Point mutations in an antibody Fv modelled against a NIPSNAP domain-containing protein

The starting design was an antibody Fv, with heavy (HC) and light (LC) variable domains, modelled against a NIPSNAP domain-containing protein from Terrabacteria group bacterium ANGP1, possibly just one domain of it. All structures were computed, and each mutation's effect was inferred from the predicted interface rather than measured.

Target: MILVHQRYFAQPGLRDRVLDTRIEASRRLGELGVPRGRIWVPVGGEPGIDPAGLPDVIWECTYPDLAERERARAFQEGDQAFAAIRARQGTQLARWVREHYRLVE

Starting design: VH: EVQLVQSGAEVKKPGESLRISCKGSGYTTDDSLVSWVRQMPGKGLEWMGRIDLEYSAKNYSPSFQGHVTLSADKSISTAYLQWSSLKASDTAIYYCAREQYEGKKWLISWGQGTLVTVSS VL: DIQMTQSPSSLSASVGDRVTITCRASQSDDGILNWYQQKPGKAPKLLIYAISTLQSGVPSRFSGRLSGTDFTLTISSLQPEDFATYYCQQDYFTGVTFGQGTKVEIK

In silico complex, binder last:
């Protein structure tokens, strides 16, 4: 099982825009018939934790294997509506990180 | 079809400020993104940055970050590209390109270009 | 930051020739790859969206394809109006990058 984990860091004042746009992106994934994933927002950090390491929004999704992950990605990259949503999201981000993990149990 | 009209050619000296504009016809949709693209004489296309007309959210190419400012006035469907201090190396044609999603299709329109000449 | 390596930088061809232009992105995981045509003194014109989708009004002699890590634009039978400069462009959601261009000239 493959986990894709994306951390979004908003530009100043744009956290709500990043969240709304990510929700819109996940809705479009559902319309394409590919996994939507889940969206998370922080509920707070502990004192002394590096604030630069805390994302404003997380999107994550699991896939049975790498082949299914690549198939879903190809559908996303071929879709004009999804591309437009992603371009708009790009104007809202300071940075973002994508990570891939394998389930060990 | 959306038409983009850019402001006229400019002749400037180094150190001067400048703002050029890109206006969409008919006050078209609010979910538009405008990119600015530089083309230096005899050179290729260079993406400078992109702005969301609705919220004025923007991102810049690293090569242009801090050198230019993107802004917008959604009430008149207009995007702006601005320099606080021009350099001779800013001599180029500047294009705007407007991207929008309409009727489940992505559309792109280009302005005619604005020639900026910066010389002593 | 995504970089695009486009080849060749120029080529000479005759009317009726098959022409192929190649573009390689430094990253393959995201973004939409487009192809633009630009004639002297004119704004760029979108030919192909998302690797292989022809824009409305673009002749069928233009085609785009991905093979491995290489994106290609092919003109199957070059016409007089096709002598121009061609750019690949990758639109990655936090940025946009153009290839350096390929000038197609009359032989």

Numbering is sequential along each chain, and binder residues carry HC or LC. The HC loops lay along the target's helical stretch from Gln80 to Thr91 and reached its Gln11 and Arg17. CDR-L3 rested on target Arg86, Leu93 and Trp96, while aspartates in CDR-L1 paired with Arg73 and Arg98. Each round mutated the best design so far, called the parent.

Round 1 made LC Phe93→Tyr in CDR-L3, where the phenylalanine lay against target Arg86 and Trp96. The variant was predicted to grip far more loosely than the parent, and it had no reliable placement on the target. The site may have lacked room or a partner for the added hydroxyl.

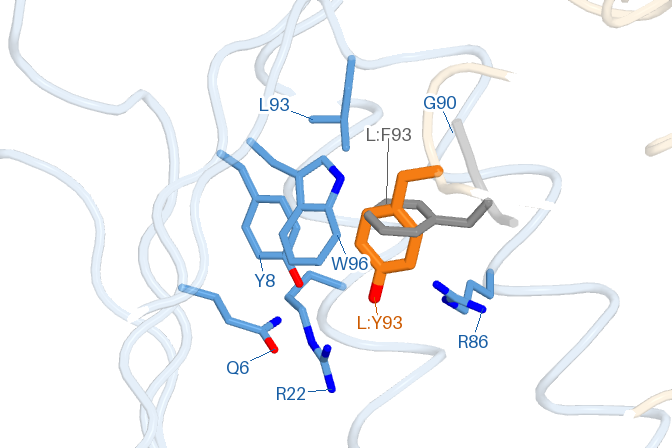
LC Phe93→Tyr near target Arg86 and Trp96, with the old side chain gray, the new one orange and target residues blue. Here and below, any dashes link polar atoms that lie close in one sampled model; the text goes by what most predictions agree on, which may be fewer bonds.

Round 2 made HC Arg50→Leu in CDR-H2, replacing a side chain that touched target Thr91. Predicted affinity came out far behind the parent's, with no dependable binding mode. The arginine had no salt bridge to the target, so its reach or its support of neighbouring loops may have mattered.

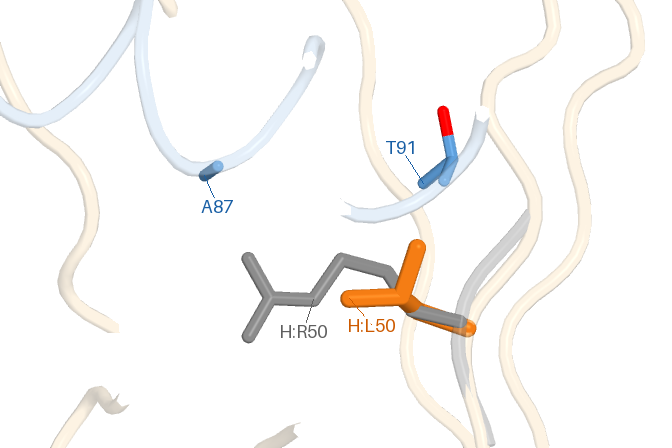
HC Arg50→Leu, overlaid on the parent's pose, near target Ala87 and Thr91.

Round 3 tried HC Arg50→Gln at the same contact with target Thr91. Computed affinity was greatly diminished, and the pose was again uncertain. Polarity alone apparently could not replace arginine's length and charge.

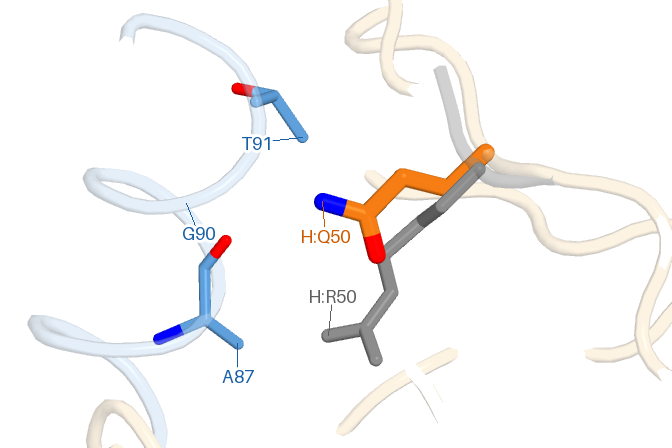
HC Arg50→Gln, overlaid on the parent's pose, near target Ala87, Gly90 and Thr91.

Round 4 made LC Ile51→Thr in CDR-L2, at a residue with no consistent target contact. With it, the modelled hold tightened, and the variant became the parent. The threonine also stayed off the target, although LC Thr94 gained a contact with Gly90. The effect was presumably indirect, and the contacts did not reveal its cause.

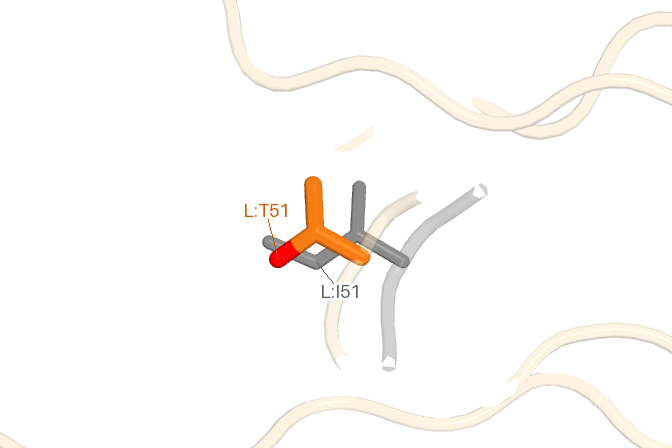
LC Ile51→Thr, with no target residue near enough to draw.

Round 5 made LC Phe93→Gly, removing the ring that had met target Arg86 and Trp96. The complex was predicted to form far less readily than the parent's, and no convincing pose emerged. Together with the tyrosine result, this suggested a site that needed filling by a closely fitted nonpolar ring.

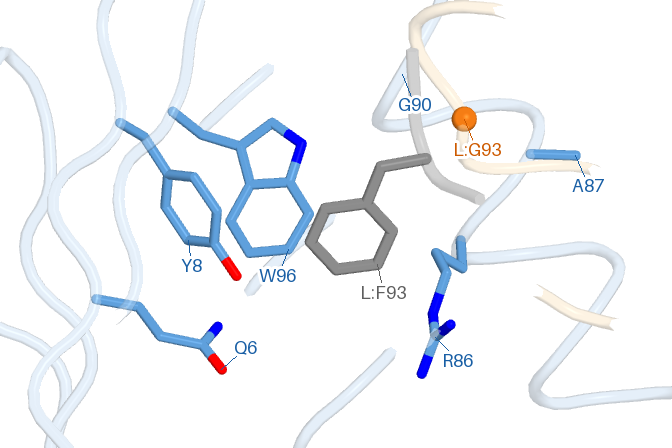
LC Phe93→Gly near target Tyr8, Arg86 and Trp96.

Round 6 made LC Thr94→Leu in CDR-L3, where threonine touched target Gly90 and Leu93. The variant was expected to grip more tightly than the parent and was carried forward. Leucine kept Leu93 and exchanged Gly90 for Trp96 on the adjoining strand. A longer nonpolar side chain probably covered this hydrophobic patch better.

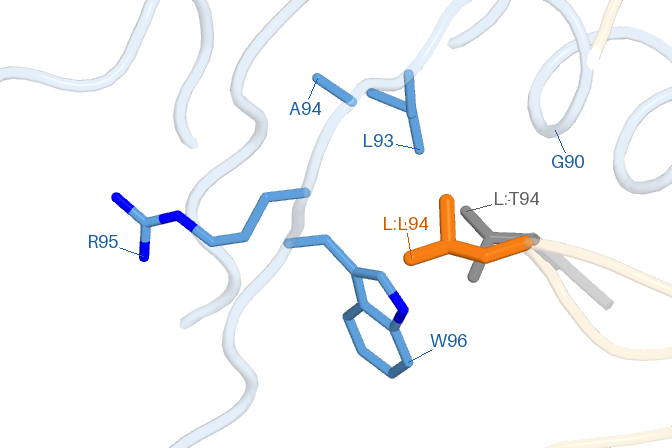
LC Thr94→Leu near target Gly90, Leu93 and Trp96.

Round 7 repeated HC Arg50→Leu in the new parent, whose arginine touched both Ala87 and Thr91 of the target. Predicted affinity came out far behind, without a trustworthy pose. The light-chain changes had evidently not relieved the dependence on arginine.

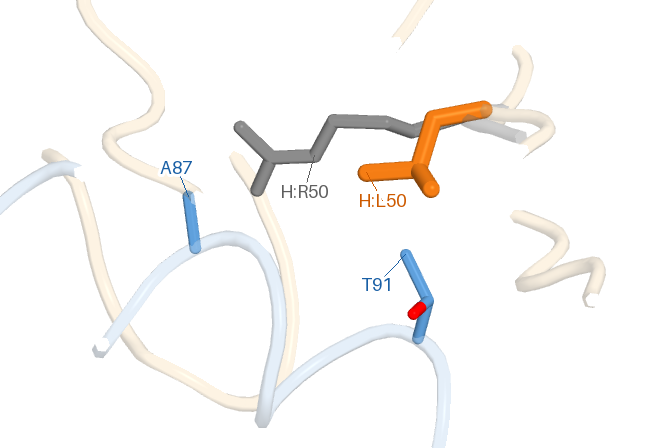
HC Arg50→Leu, overlaid on the parent's pose, beside target Ala87 and Thr91.

Round 8 made HC Trp106→Tyr in CDR-H3, where the indole rested on target Gln80. Computed affinity fell sharply from the parent's, and the variant could not be placed with confidence. A smaller aromatic ring seemed unable to reproduce the indole's fit.

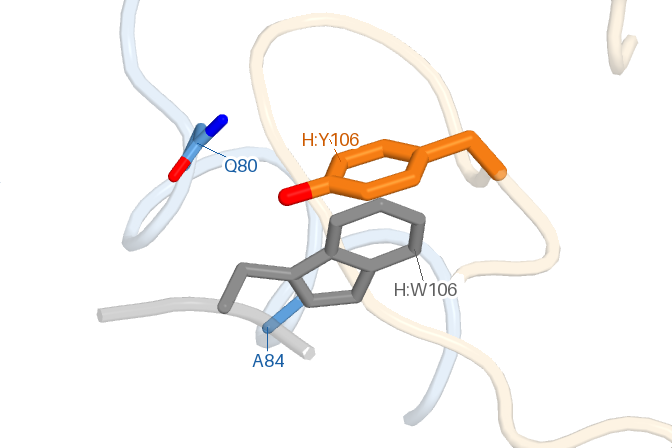
HC Trp106→Tyr, overlaid on the parent's pose, near target Gln80 and Ala84.

Round 9 tried HC Trp106→Leu at that same Gln80 contact. The modelled hold loosened relative to the parent's, though less than with tyrosine. Leucine still touched Gln80, while HC Lys104 came close to the like-charged target Arg28. Reduced packing area and repulsion may both have contributed, but the contacts did not explain why tyrosine fared worse.

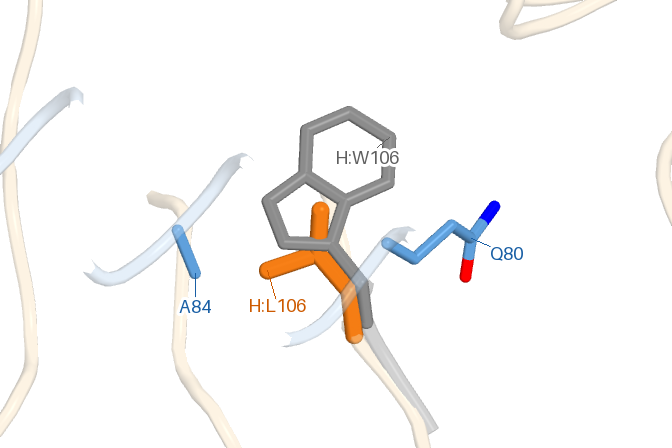
HC Trp106→Leu near target Gln80 and Ala84.

Round 10 made HC Asn59→Trp in CDR-H2, replacing a residue that lay against target Thr91. The complex was predicted to form much less readily, with no settled pose. The indole probably crowded the helix end, where neighbouring HC Lys58 came close enough for a backbone-to-backbone hydrogen bond.

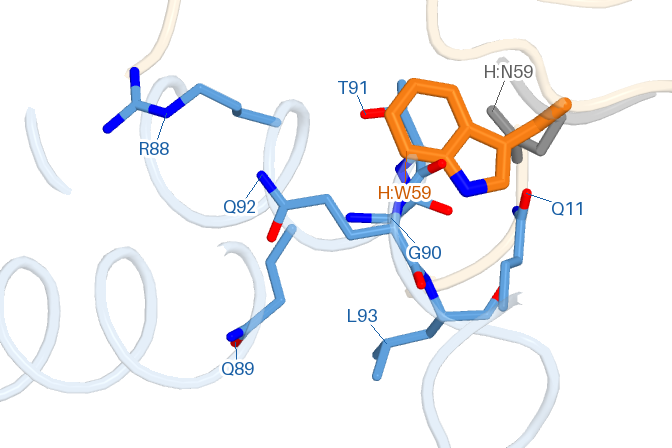
HC Asn59→Trp, overlaid on the parent's pose, near target Gln11, Gly90 and Thr91.

Round 11 combined HC Asp31→Ile + HC Tyr55→Asp + HC Lys104→Gly. In the parent, HC Asp31 (CDR-H1) formed a salt bridge with target Arg88, HC Tyr55 (CDR-H2) packed against and hydrogen-bonded to Arg17, and HC Lys104 (CDR-H3) had no lasting contact. The variant was predicted to grip more tightly, and all three mutations were kept.

The isoleucine lay against target Ala84, Ile85 and Arg88, the new aspartate paired with Arg17, and the glycine stayed clear of the target. HC Asp52 took over the salt bridge to Arg88, and LC Asp29 gained a backbone hydrogen bond to Arg98. Added nonpolar cover and better charge matching were plausible causes, but no single mutation could be credited.

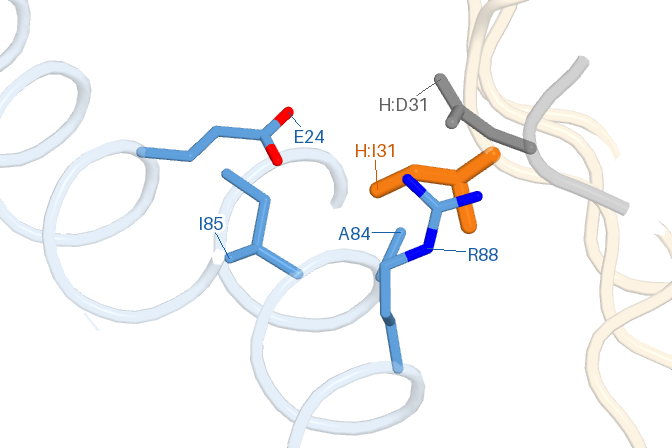
HC Asp31→Ile near target Glu24, Ala84, Ile85 and Arg88.

Round 12 made HC Asp30→Thr in CDR-H1, at a residue with a backbone hydrogen bond to target Arg88. Predicted affinity came out about even, and the parent was unchanged. The bond persisted, presumably because it did not depend on the binder's side chain.

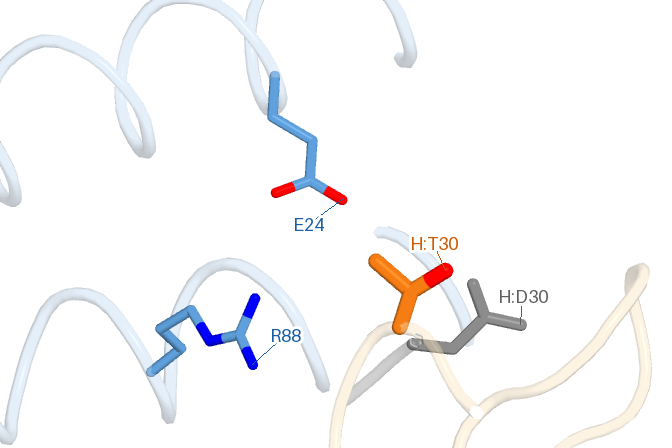
HC Asp30→Thr near target Glu24 and Arg88.

Round 13 combined HC Leu33→Arg + HC Ala57→Ile + HC Lys58→Val. The CDR-H1 leucine touched target Ala87 and Arg88; in CDR-H2, the alanine touched Thr91 and the lysine made backbone hydrogen bonds to Gln11 and Thr91. Computed affinity was severely diminished, and no reliable pose remained. A positive charge beside Arg88, or β-branched residues crowding Thr91, could have been responsible, but the effects were not separated.

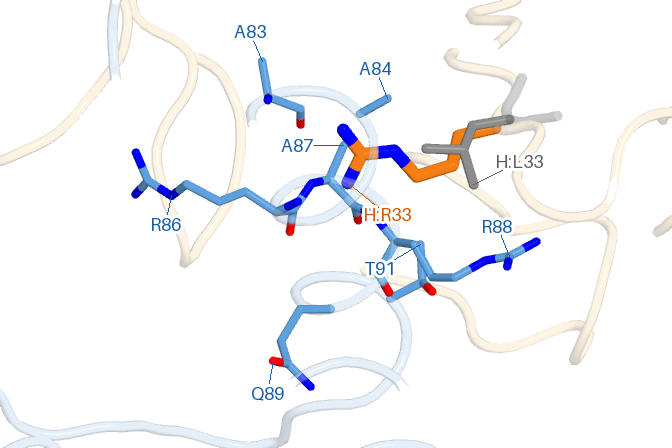
HC Leu33→Arg, overlaid on the parent's pose, near target Ala87, Arg88 and Thr91.

Round 14 made HC Tyr101→Leu in CDR-H3, where tyrosine by then touched only target Ala81. The modelled hold tightened, and this variant became the parent. Leucine reached both Ala81 and Ala84, suggesting that a compact aliphatic group suited these alanines on successive helical turns better than a phenol did.

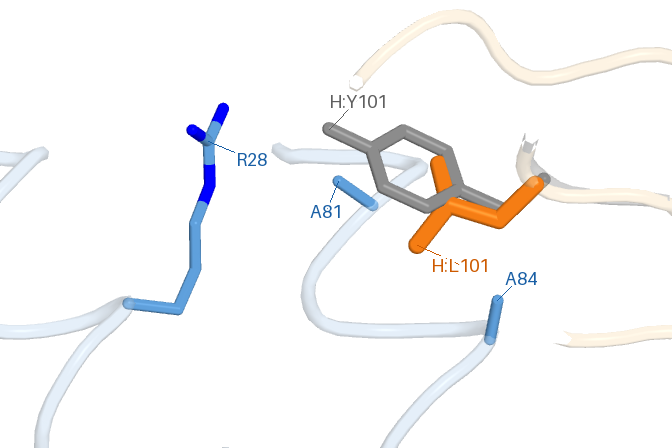
HC Tyr101→Leu near target Arg28, Ala81 and Ala84.

Round 15 revisited HC Trp106→Tyr, with the tryptophan still against target Gln80. The complex was predicted to form far less readily than the parent's, again without a credible pose. The preference for indole thus appeared to outlast the nearby CDR-H3 changes.

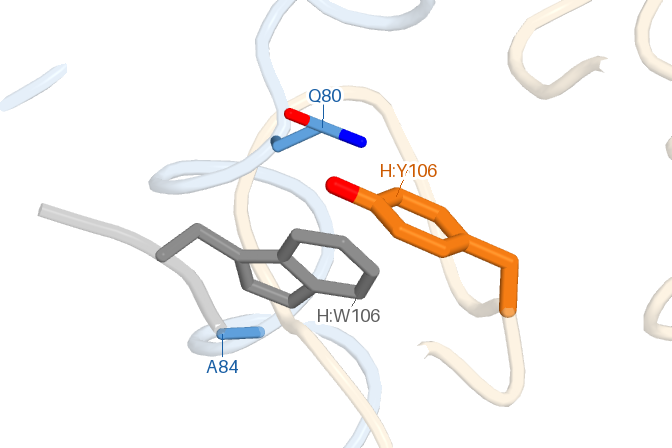
HC Trp106→Tyr, overlaid on the parent's pose, beside target Gln80 and Ala84.

Round 16 made LC Tyr92→Asp in CDR-L3, at a residue with no regular target contact. The variant was expected to grip about as tightly as the parent and was not adopted. The aspartate only grazed target Arg86. Elsewhere, contacts were added at Arg17, Gln80 and Ala84 and lost at Glu77, Ala87 and Arg88, changes that may have offset one another.

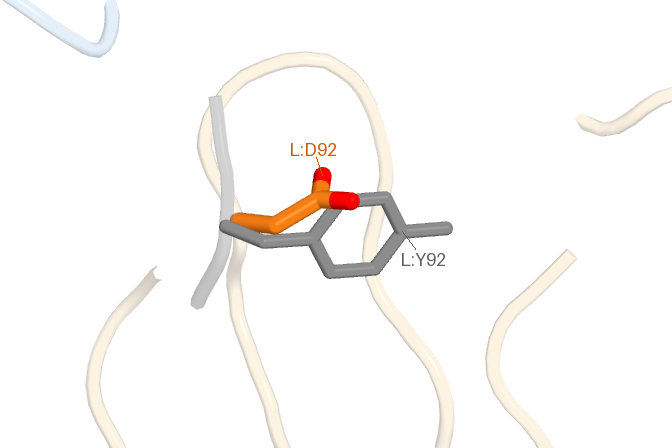
LC Tyr92→Asp, with no target residue close enough to show.

Round 17 repeated HC Asp30→Thr, where the backbone hydrogen bond to target Arg88 was still present. Predicted affinity again came out roughly level, so the parent stood. The bond survived, consistent with a tolerant side-chain position.

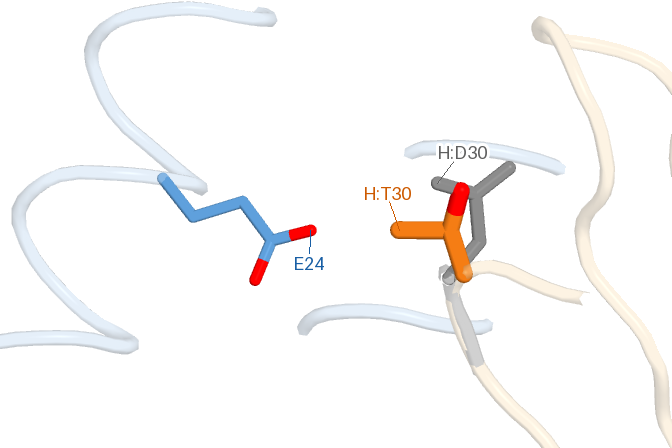
HC Asp30→Thr near target Glu24.

Round 18 combined HC Trp106→Tyr + LC Tyr92→Asp + LC Phe93→Gly. The tryptophan touched target Gln80, the tyrosine had no stable contact, and the phenylalanine now nestled among Tyr8, Arg86, Gln89, Leu93 and Trp96. Computed affinity dropped far below the parent's, and the pose was unresolved. The tryptophan and phenylalanine mutations had each been very damaging alone and probably accounted for this, since the aspartate alone had been neutral.

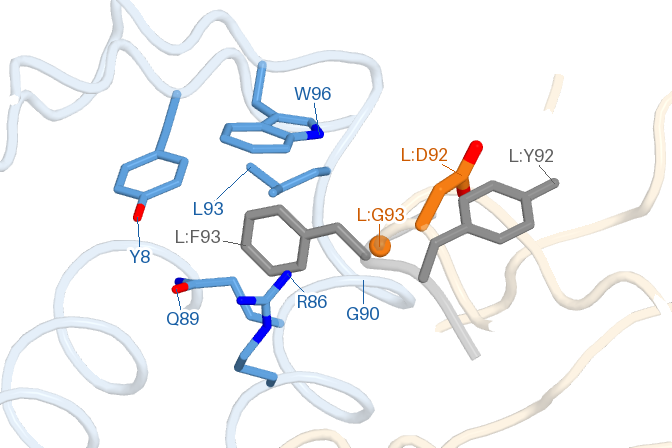
LC Phe93→Gly + LC Tyr92→Asp, overlaid on the parent's pose, near target Tyr8, Arg86, Gln89, Leu93 and Trp96.

The best design overall came from round 14 and carried HC Asp31→Ile + HC Tyr55→Asp + HC Tyr101→Leu + HC Lys104→Gly + LC Ile51→Thr + LC Thr94→Leu. Its interface was modelled with confidence, and it was predicted to bind far better than the starting design.

Final design: VH: EVQLVQSGAEVKKPGESLRISCKGSGYTTDISLVSWVRQMPGKGLEWMGRIDLEDSAKNYSPSFQGHVTLSADKSISTAYLQWSSLKASDTAIYYCAREQLEGGKWLISWGQGTLVTVSS VL: DIQMTQSPSSLSASVGDRVTITCRASQSDDGILNWYQQKPGKAPKLLIYATSTLQSGVPSRFSGRLSGTDFTLTISSLQPEDFATYYCQQDYFLGVTFGQGTKVEIK

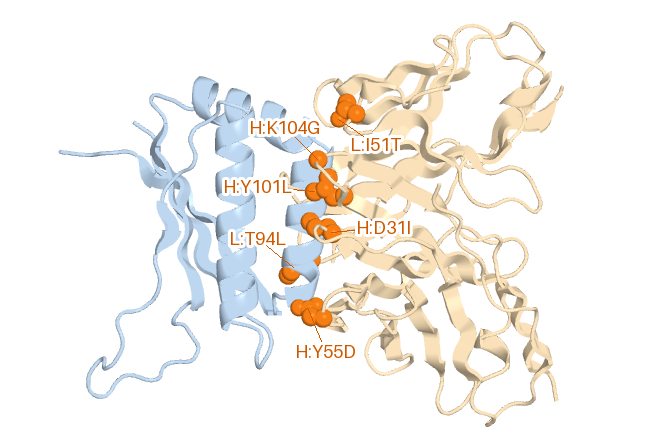
The final complex, with the target pale blue, the binder pale orange and side chains that differ from the start as orange spheres.

For this target, the predictions favored nonpolar packing on two surfaces, bordered by acidic residues. The patch around target Leu93 and Trp96 suited phenylalanine at LC 93 and leucine at LC 94. The helix face from Gln80 to Arg88 suited tryptophan at HC 106 and leucine at HC 101, with HC Ile31 and HC Leu33 adding aliphatic cover. Near target Thr91, the favored arrangement kept HC Arg50, small residues at HC 57 and 59, and the backbone bonds of HC Lys58. Aspartates at HC 55, HC 52 and LC 29 met target Arg17, Arg88 and Arg98, respectively, although none was tested alone. HC 30 and LC 92 tolerated the substitutions tried. The predictions argued against replacing HC Arg50, HC Trp106 or LC Phe93, even with a related aromatic at the latter two, against bulk at HC 59 and, more tentatively, against positive charge facing the target's arginines.